# Editing a nanobody against a fibronectin type-III domain protein

The target is a fibronectin type-III domain-containing protein from a viral metagenome.

Target sequence, possibly one domain of the full protein: MGPIYTGPRIATWDAVAGATGYRVYWRTPGTHEWVDAQRVQTTGTTVDLSAVVPQGSWEICATAIDAVSESGPSNVVPWQYAVITKPVNARVQ

Starting nanobody, numbered sequentially rather than by an antibody scheme: QVQLVESGGSLVQPGGSLRLSCAASGRTSRIFLVGWFRQAPGKEREFVAAILWSSGGTNYADSAKGRFTLSRDNTKNTVYLQMNSLKPDDTAVYYCAALDIYGRGVDKREYSYWGQGTQVTVSS

Here is the predicted structure of the unmutated complex.
């Protein structure tokens, strides 16, 4: 599994040859295992994290899957659910 | 909850054909893919074929390629495994299983939902 990239809402990654789909995991920061991490599966190369991940601060990774196997994890990225409590996009692009 | 019910297993002669069905009910929007597995007496359960629920893309074990075809009826929540050129080695209990879009933990072999199994016997 190659690298995962996150913006404020979206995780994205490059397609993996032979993959049937992907899993995106989120876990409590400071844990070193994914064994109890919640996940979502998709056939695409993006996930809207804000649509599936609860409020909070998380560590995120992704794996590639086929019908019977799962790759090792991507890099681990810290990610925080963006809640509109104050302006977060003071830089306009 | 997703519930899966297999049907269509029977006794057939070598070289014969058989179509298995896997009917899904409940929260079928949760289904990511459906797989068929089989287990012969005294052997470990092995993968046969899988189909992506949304797109219909298929994947086959080497033992199934060229002989088995997996399809889904888009108007029904049913997956079909067409098995042709059956051999005595295909004798097994066949299970359908589904992966949930959502889940917990890293488990490379654990599908979320399983049917009860249907017996296929290939014998003269």
């Amino acid at each position: 599994m190659g690298p995962i990239y996150t913006g404020p809402r979206i995780a994205t990654w490059d397609a993996v040859a032979g993959a049937t789909g992907y899993r995106v995991y989120w876990r409590t920061p400071g844990t070193h295992e994914w064994v109890d991490a919640q996940r979502v599966q998709t056939t695409g190369t993006t996930v809207d994290l804000s649509a599936v991940v609860p409020q909070g601060s998380w560590e995120i990774c992704a794996t590639a899957i086929d019908a019977v196997s799962e790759s090792g994890p991507s890099n681990v990225v810290p990610w925080q659910y963006a809640v509109i409590t104050k302006p977060v996009n003071a830089r306009v692009q | 909850q997703v519930q899966l019910v297999e049907s269509g297993g029977s006794l057939v002669q070598p070289g014969g054909s058989l179509r298995l069905s896997c009917a899904a009910s409940g929260r079928t929007s949760r289904i990511f893919l459906v797989g068929w597995f089989r287990q012969a007496p005294g052997k470990e359960r092995e993968f046969v074929a899988a189909i992506l629920w949304s797109s219909g893309g298929t994947n086959y074990a080497d033992s199934a390629k060229g002989r088995f075809t997996l399809s889904r009826d888009n108007t029904k929540n049913t997956v079909y495994l067409q098995m042709n050129s059956l051999k005595p080695d295909d004798t097994a209990v066949y299970y359908c299983a589904a992966l949930d879009i959502y889940g917990r933990g890293v488990d490379k072999r654990e599908y979320s939902y399983w049917g009860q199994g249907t017996q296929v016997t290939v014998s003269s």

Every structure and outcome here is a computational prediction, unconfirmed by experiment.

## Trial 1: G103D

G103D puts a charged side chain on a glycine in the nanobody's CDR3 loop, where it shares a backbone-to-backbone hydrogen bond with target R39. Predicted affinity falls, and the starting design remains the running best. The variant has no reliable placement on the target. Aspartate may be hard to fit where the two backbones come so close.

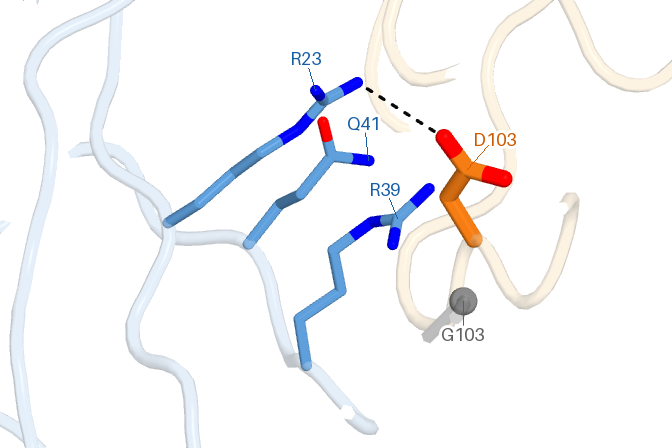
G103D, with the old residue in gray, the new one in orange, and target R23, R39 and Q41 in blue. Here and below, any dashes link polar atoms that lie close in one sampled model; the text follows the consensus of the predictions, so the two can differ.

## Trial 2: R109W

R109W swaps a CDR3 arginine that has no consistent target contact for a large aromatic residue. The variant is a poorer predicted binder and is dropped. Its position on the target is uncertain, and the contacts offer no explanation.

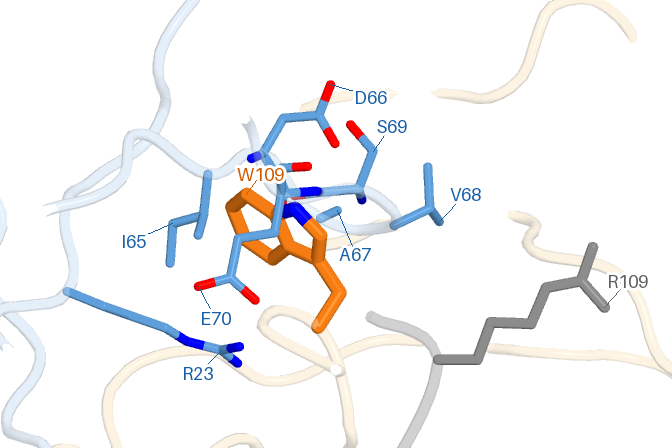
R109W overlaid on the earlier design's pose, with target R23 and I65 through E70.

## Trial 3: V106A

V106A trims a CDR3 valine that rests against target Y25 and W34. The edit is predicted to be tolerated, with about the same result as the running best, and is not kept. Alanine only grazes target Y25, W34, V35 and E70, and binder L33 loses its contact with target A67. The valine's packing apparently contributes little.

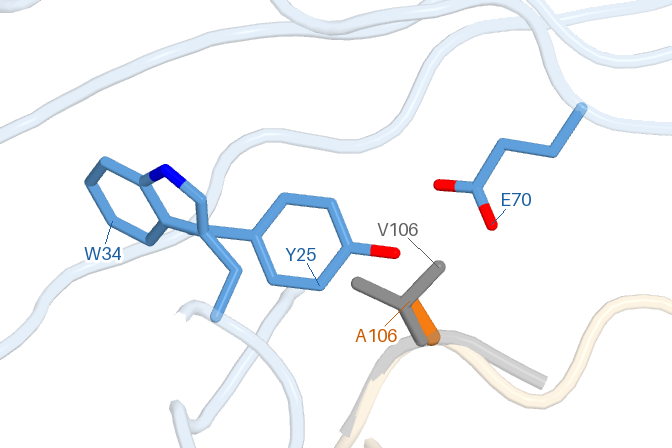
V106A beside target Y25, W34 and E70.

## Trial 4: R104Y and Y111F

R104Y replaces a CDR3 arginine that lies against target D36 and Q38 and hydrogen bonds to the D36 backbone. Y111F, in the same loop, removes the hydroxyl that bonds to the backbone of target A67. The modelled interaction gets much weaker, and neither edit is kept. No dependable binding mode emerges. Losing either hydrogen bond could be responsible, but the pair cannot be separated.

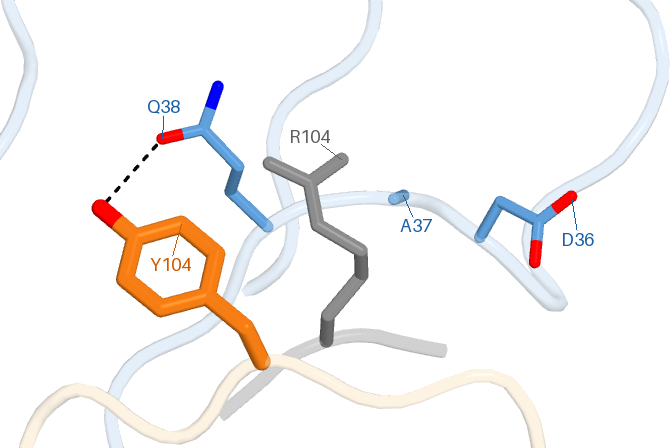
R104Y beside target D36, A37 and Q38.

## Trial 5: G103T

G103T places a branched, uncharged side chain where the binder's backbone pairs with target R39. It is predicted to be severely damaging and is discarded. The complex has no clear arrangement. Threonine branches right next to the backbone, so it may crowd the pairing or restrict the loop's shape.

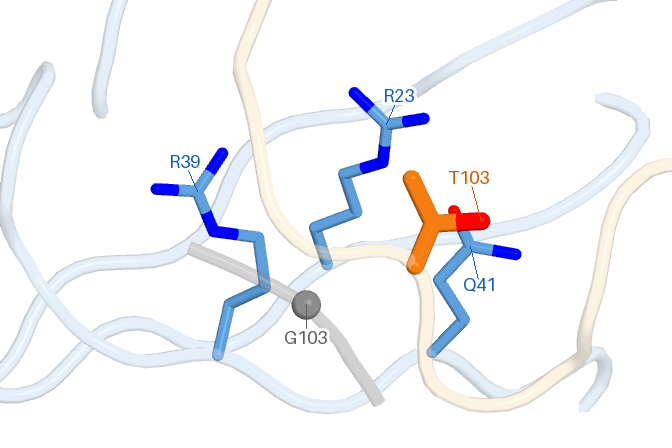
G103T near target R23, R39 and Q41.

## Trial 6: G103A

G103A adds just a methyl group to the same glycine opposite target R39. Predicted affinity falls, so glycine stays. Again the nanobody cannot be placed with confidence. With aspartate, threonine and alanine all unfavorable, the position probably depends on glycine's tiny size or its unusual backbone freedom.

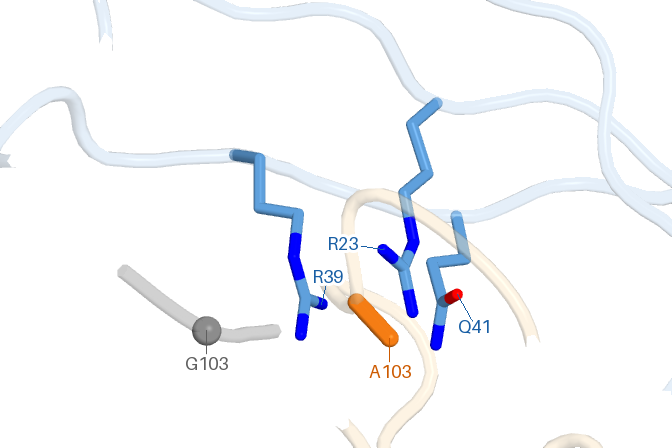
G103A overlaid on the earlier design's pose, with target R23, R39 and Q41.

## Trial 7: F32D

F32D exchanges a CDR1 ring that covers target Q41, T42 and T43 for a short acid. This is predicted to destabilize the complex greatly, and the running best stands. The new contacts are uncertain. Aspartate likely fails to replace the ring's broad packing surface, and its charge is costly to shield from water.

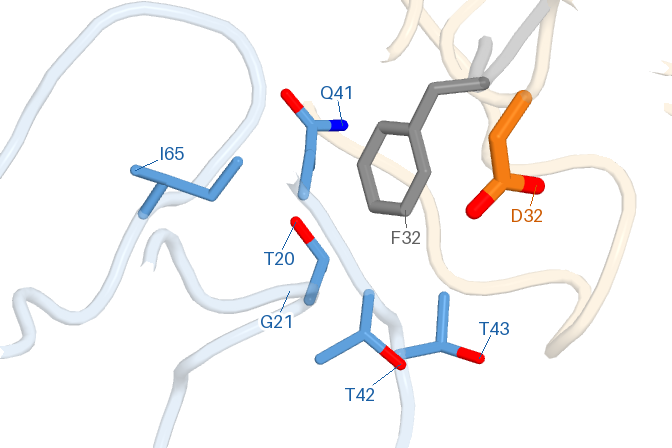
F32D with target T20, G21, Q41, T42, T43 and I65.

## Trial 8: I101Q and D107Q

I101Q changes a CDR3 residue whose backbone pairs with that of target Q41. D107Q neutralizes a CDR3 aspartate that just brushes target R23 and E70. The result is a poorer predicted binder, and both edits are dropped. No trustworthy pose is available. Isoleucine may help keep the backbone extended for pairing, but either edit could be the cause.

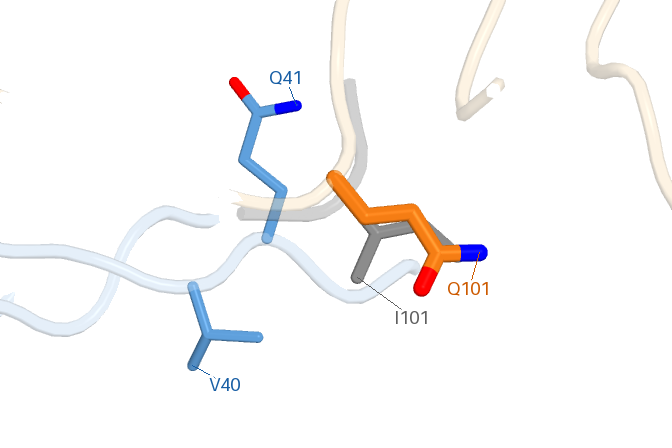
I101Q beside target V40 and Q41.

## Trial 9: S112D

S112D introduces a negative charge at a CDR3 serine with no lasting target contact. Predicted affinity rises, and this becomes the running best.

The new aspartate forms a salt bridge with target R39. The backbones of binder D100 and Y102 also gain hydrogen bonds to that arginine, while binder R104 stops packing against target D36. The acid plausibly holds the arginine's flexible side chain where the loop can bond to it.

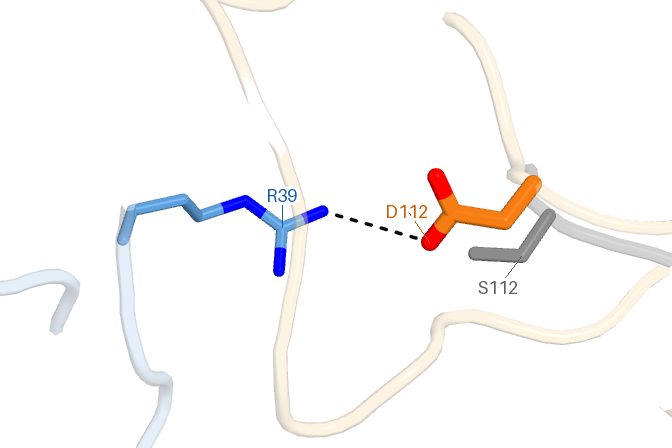
S112D beside target R39.

## Trial 10: Y102F and D112N

Y102F removes the hydroxyl from a CDR3 tyrosine that touches target V40 and V52 and bonds through its backbone to target R39. D112N neutralizes the salt-bridge partner of that arginine. The modelled interaction becomes far weaker, so neither edit carries forward. The binding geometry is unresolved. Losing the charge is a reasonable suspect, although this trial does not isolate it.

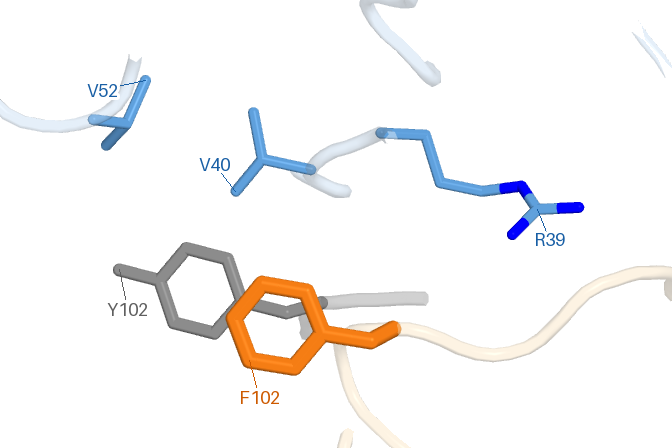
Y102F with target R39, V40 and V52.

## Trial 11: G103T

G103T again alters the glycine paired with target R39, this time in a binder carrying D112. Predicted affinity falls sharply, and the edit is rejected. No convincing pose appears, which suggests that the added salt bridge does not relax the preference for glycine.

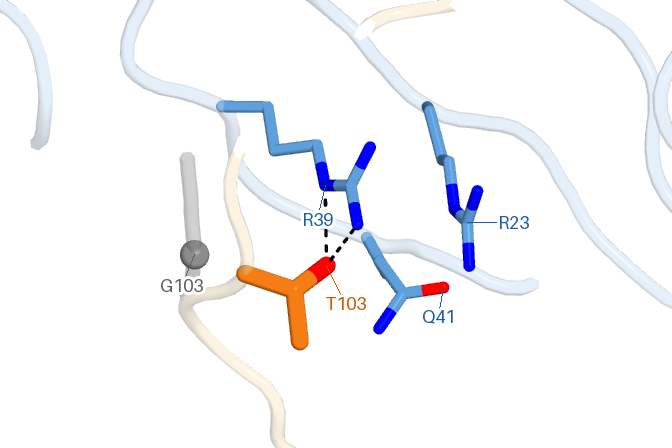
G103T alongside target R23, R39 and Q41.

## Trial 12: Y111T

Y111T shortens a tyrosine that, in the running best, both leans on target A67 and hydrogen bonds to its backbone. The variant is a much poorer predicted binder and is set aside. Its contacts cannot be read reliably. Threonine has a hydroxyl too, but probably cannot reach the same partner.

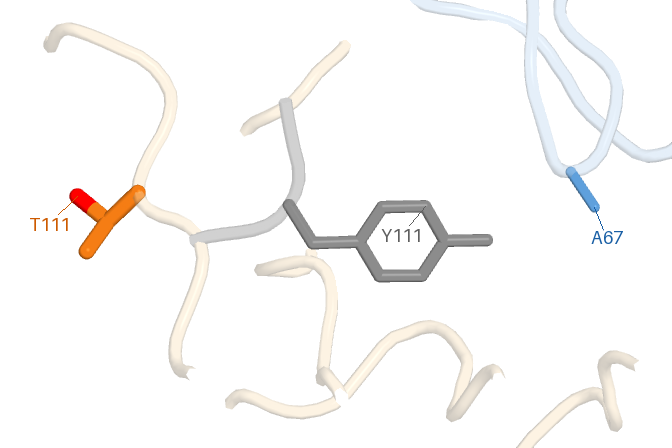
Y111T overlaid on the earlier design's pose, with target A67.

## Trial 13: Y111I

Y111I puts a purely hydrophobic side chain at the same contact with target A67. It is predicted to be highly damaging, and tyrosine stays. The placement is again uncertain. Taken with the threonine result, this suggests that the site favors tyrosine's combination of a long, flat surface and a polar tip.

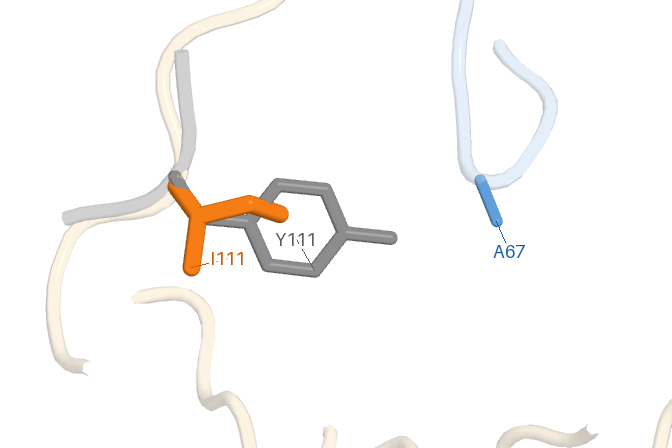
Y111I beside target A67.

## Trial 14: Y102F and D107K

Y102F revisits the ring against target V40 and V52, while D107K reverses a charge at the fringe of target R23 and E70. The modelled interaction gets stronger, and both edits join S112D in the running best.

Binder F102 retains the valine contacts and the backbone bond to target R39, and binder K107 settles against target V35. Binder R109 now hydrogen bonds to the backbones of target D66 and S69, though it sits close to the like charge of target R23. Phenylalanine may suit the greasy valines, and lysine may remove repulsion from target E70, but neither edit can be credited alone.

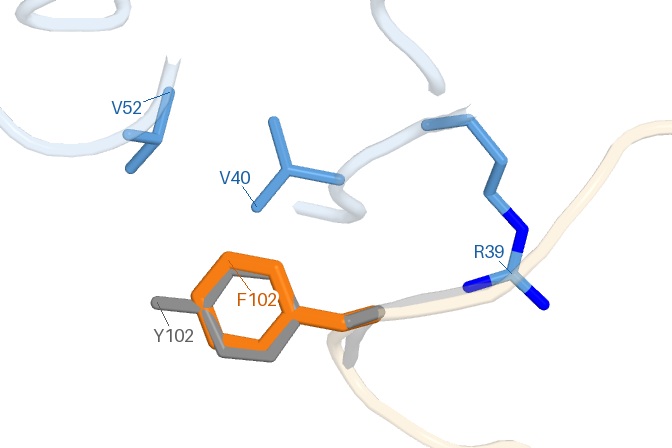
Y102F next to target R39, V40 and V52.

## Trial 15: R109W

R109W replaces the arginine that now bonds to target D66 and S69, rests on S69 and lies near target R23. The edit is predicted to stabilize the complex and enters the running best.

Tryptophan spreads across target R23, I65, A67, V68, S69 and E70 and hydrogen bonds to the V68 backbone. It likely trades charge repulsion for broad packing. The same edit lowers predicted affinity in trial 2, so its value depends on context. The intervening edits may position the loop so that the ring can use this surface.

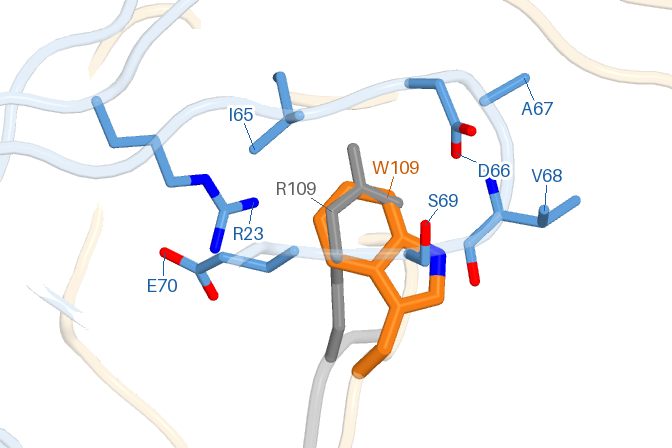
R109W with target R23 and I65 through E70.

## Trial 16: F32K and R104G

F32K puts a flexible, charged chain in place of the ring on target Q41, T42 and T43. R104G removes a side chain that runs along target D36, A37 and Q38 and bonds to the D36 backbone. Predicted affinity falls steeply, and both edits are dropped. No credible pose remains. Lost packing at either site, or a floppier CDR3, could account for it.

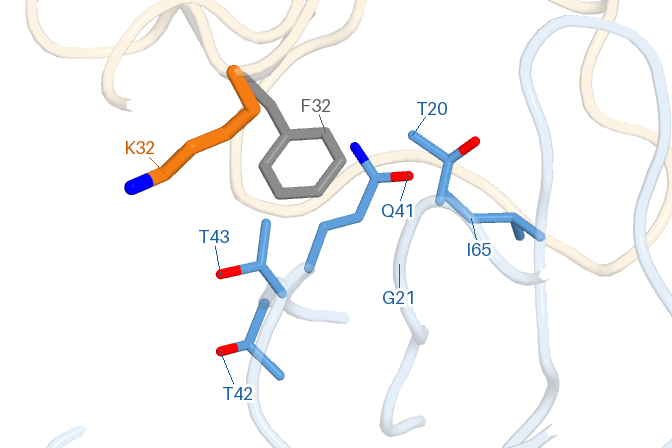
F32K overlaid on the earlier design's pose, with target T20, G21, Q41, T42, T43 and I65.

## Trial 17: G105L

G105L adds bulk to a CDR3 glycine whose backbone bonds to those of target D36 and A37. The modelled interaction gets weaker, leaving the running best unchanged. Leucine reaches target Y25 and W34 and keeps the A37 bond, but the D36 bond disappears and binder K107 loses target V35. The added packing seems not to repay the disturbance to the loop.

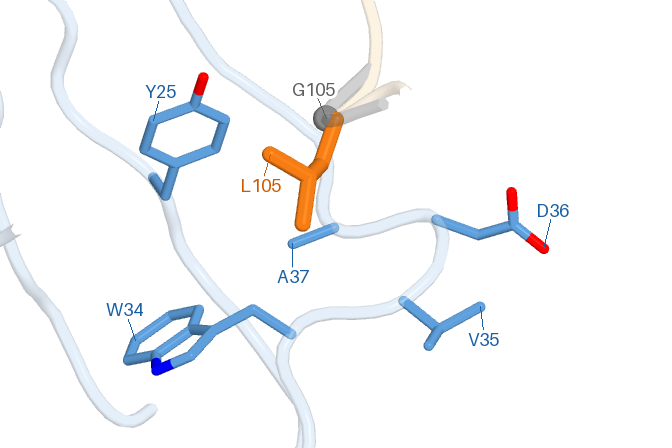
G105L with target Y25 and W34 through A37.

## Trial 18: F32W and F102Y

F32W enlarges the ring on target Q41, T42 and T43, and F102Y restores the hydroxyl beside target V40 and V52. The variant is a far poorer predicted binder and is not kept. Tryptophan adds target T20, G21 and I65 to the old contacts. Tyrosine keeps target R39 and V40 but loses V52. Crowding at the first site or a worse hydrophobic fit at the second could be responsible, and the contacts do not settle which.

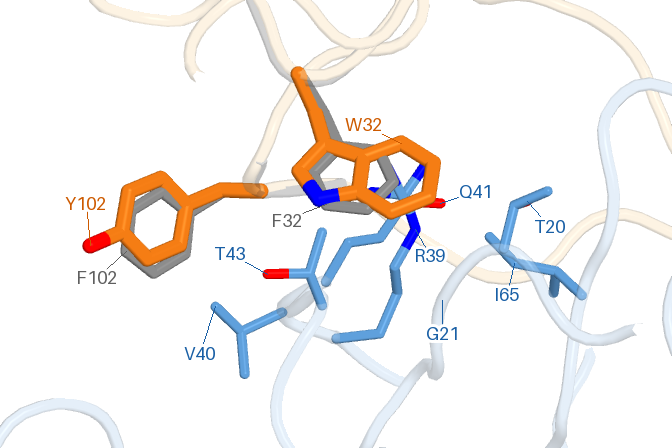
F32W and F102Y with target T20, G21, R39, V40, Q41, T43 and I65.

## The overall best design

The best design comes from trial 15. It carries Y102F, D107K, R109W and S112D, all in CDR3, and is a far better predicted binder than the start, with a confidently modelled interface.

Final sequence: QVQLVESGGSLVQPGGSLRLSCAASGRTSRIFLVGWFRQAPGKEREFVAAILWSSGGTNYADSAKGRFTLSRDNTKNTVYLQMNSLKPDDTAVYYCAALDIFGRGVKKWEYDYWGQGTQVTVSS

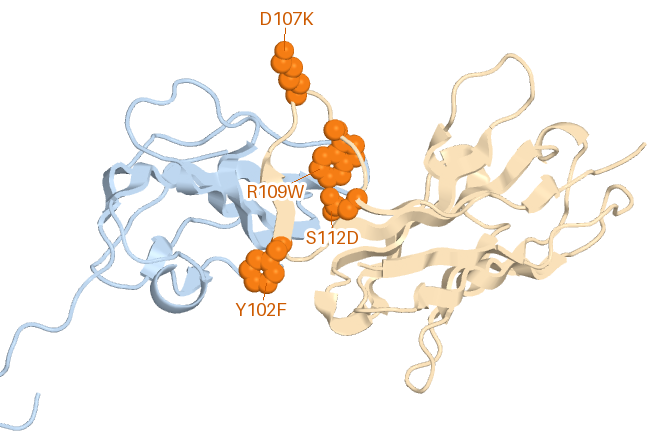
The final complex, with the target in pale blue, the binder in pale orange and the side chains that differ from the start as orange spheres.

## What this target wants from a binder

The predictions favor a CDR3 whose backbone, from D100 to G105, hydrogen bonds along target D36, A37, R39 and Q41. Glycine is preferred at binder positions 103 and 105 over every replacement tried. An acid at binder position 112 adds a salt bridge to target R39.

Around that core, the predictions favor aromatic side chains. Binder F32 covers target Q41 to T43, and binder Y111 offers both ring and hydroxyl to target A67. Binder W109 fits target R23 and the stretch from I65 to E70, although its benefit appears only in the design with the other retained edits. Binder F102, on target V40 and V52, and binder K107, on target V35, are supported as a pair. Binder L33, F47 and L52 supply further packing but are untested, and R104 is changed only alongside other edits, both times unfavorably.

The changes to avoid, by these predictions, are adding side chains to the two glycines, putting a charge in place of F32 and shortening Y111. Extra contact alone is no guarantee either, since G105L and the variant with F32W both reach new target residues while predicted affinity falls.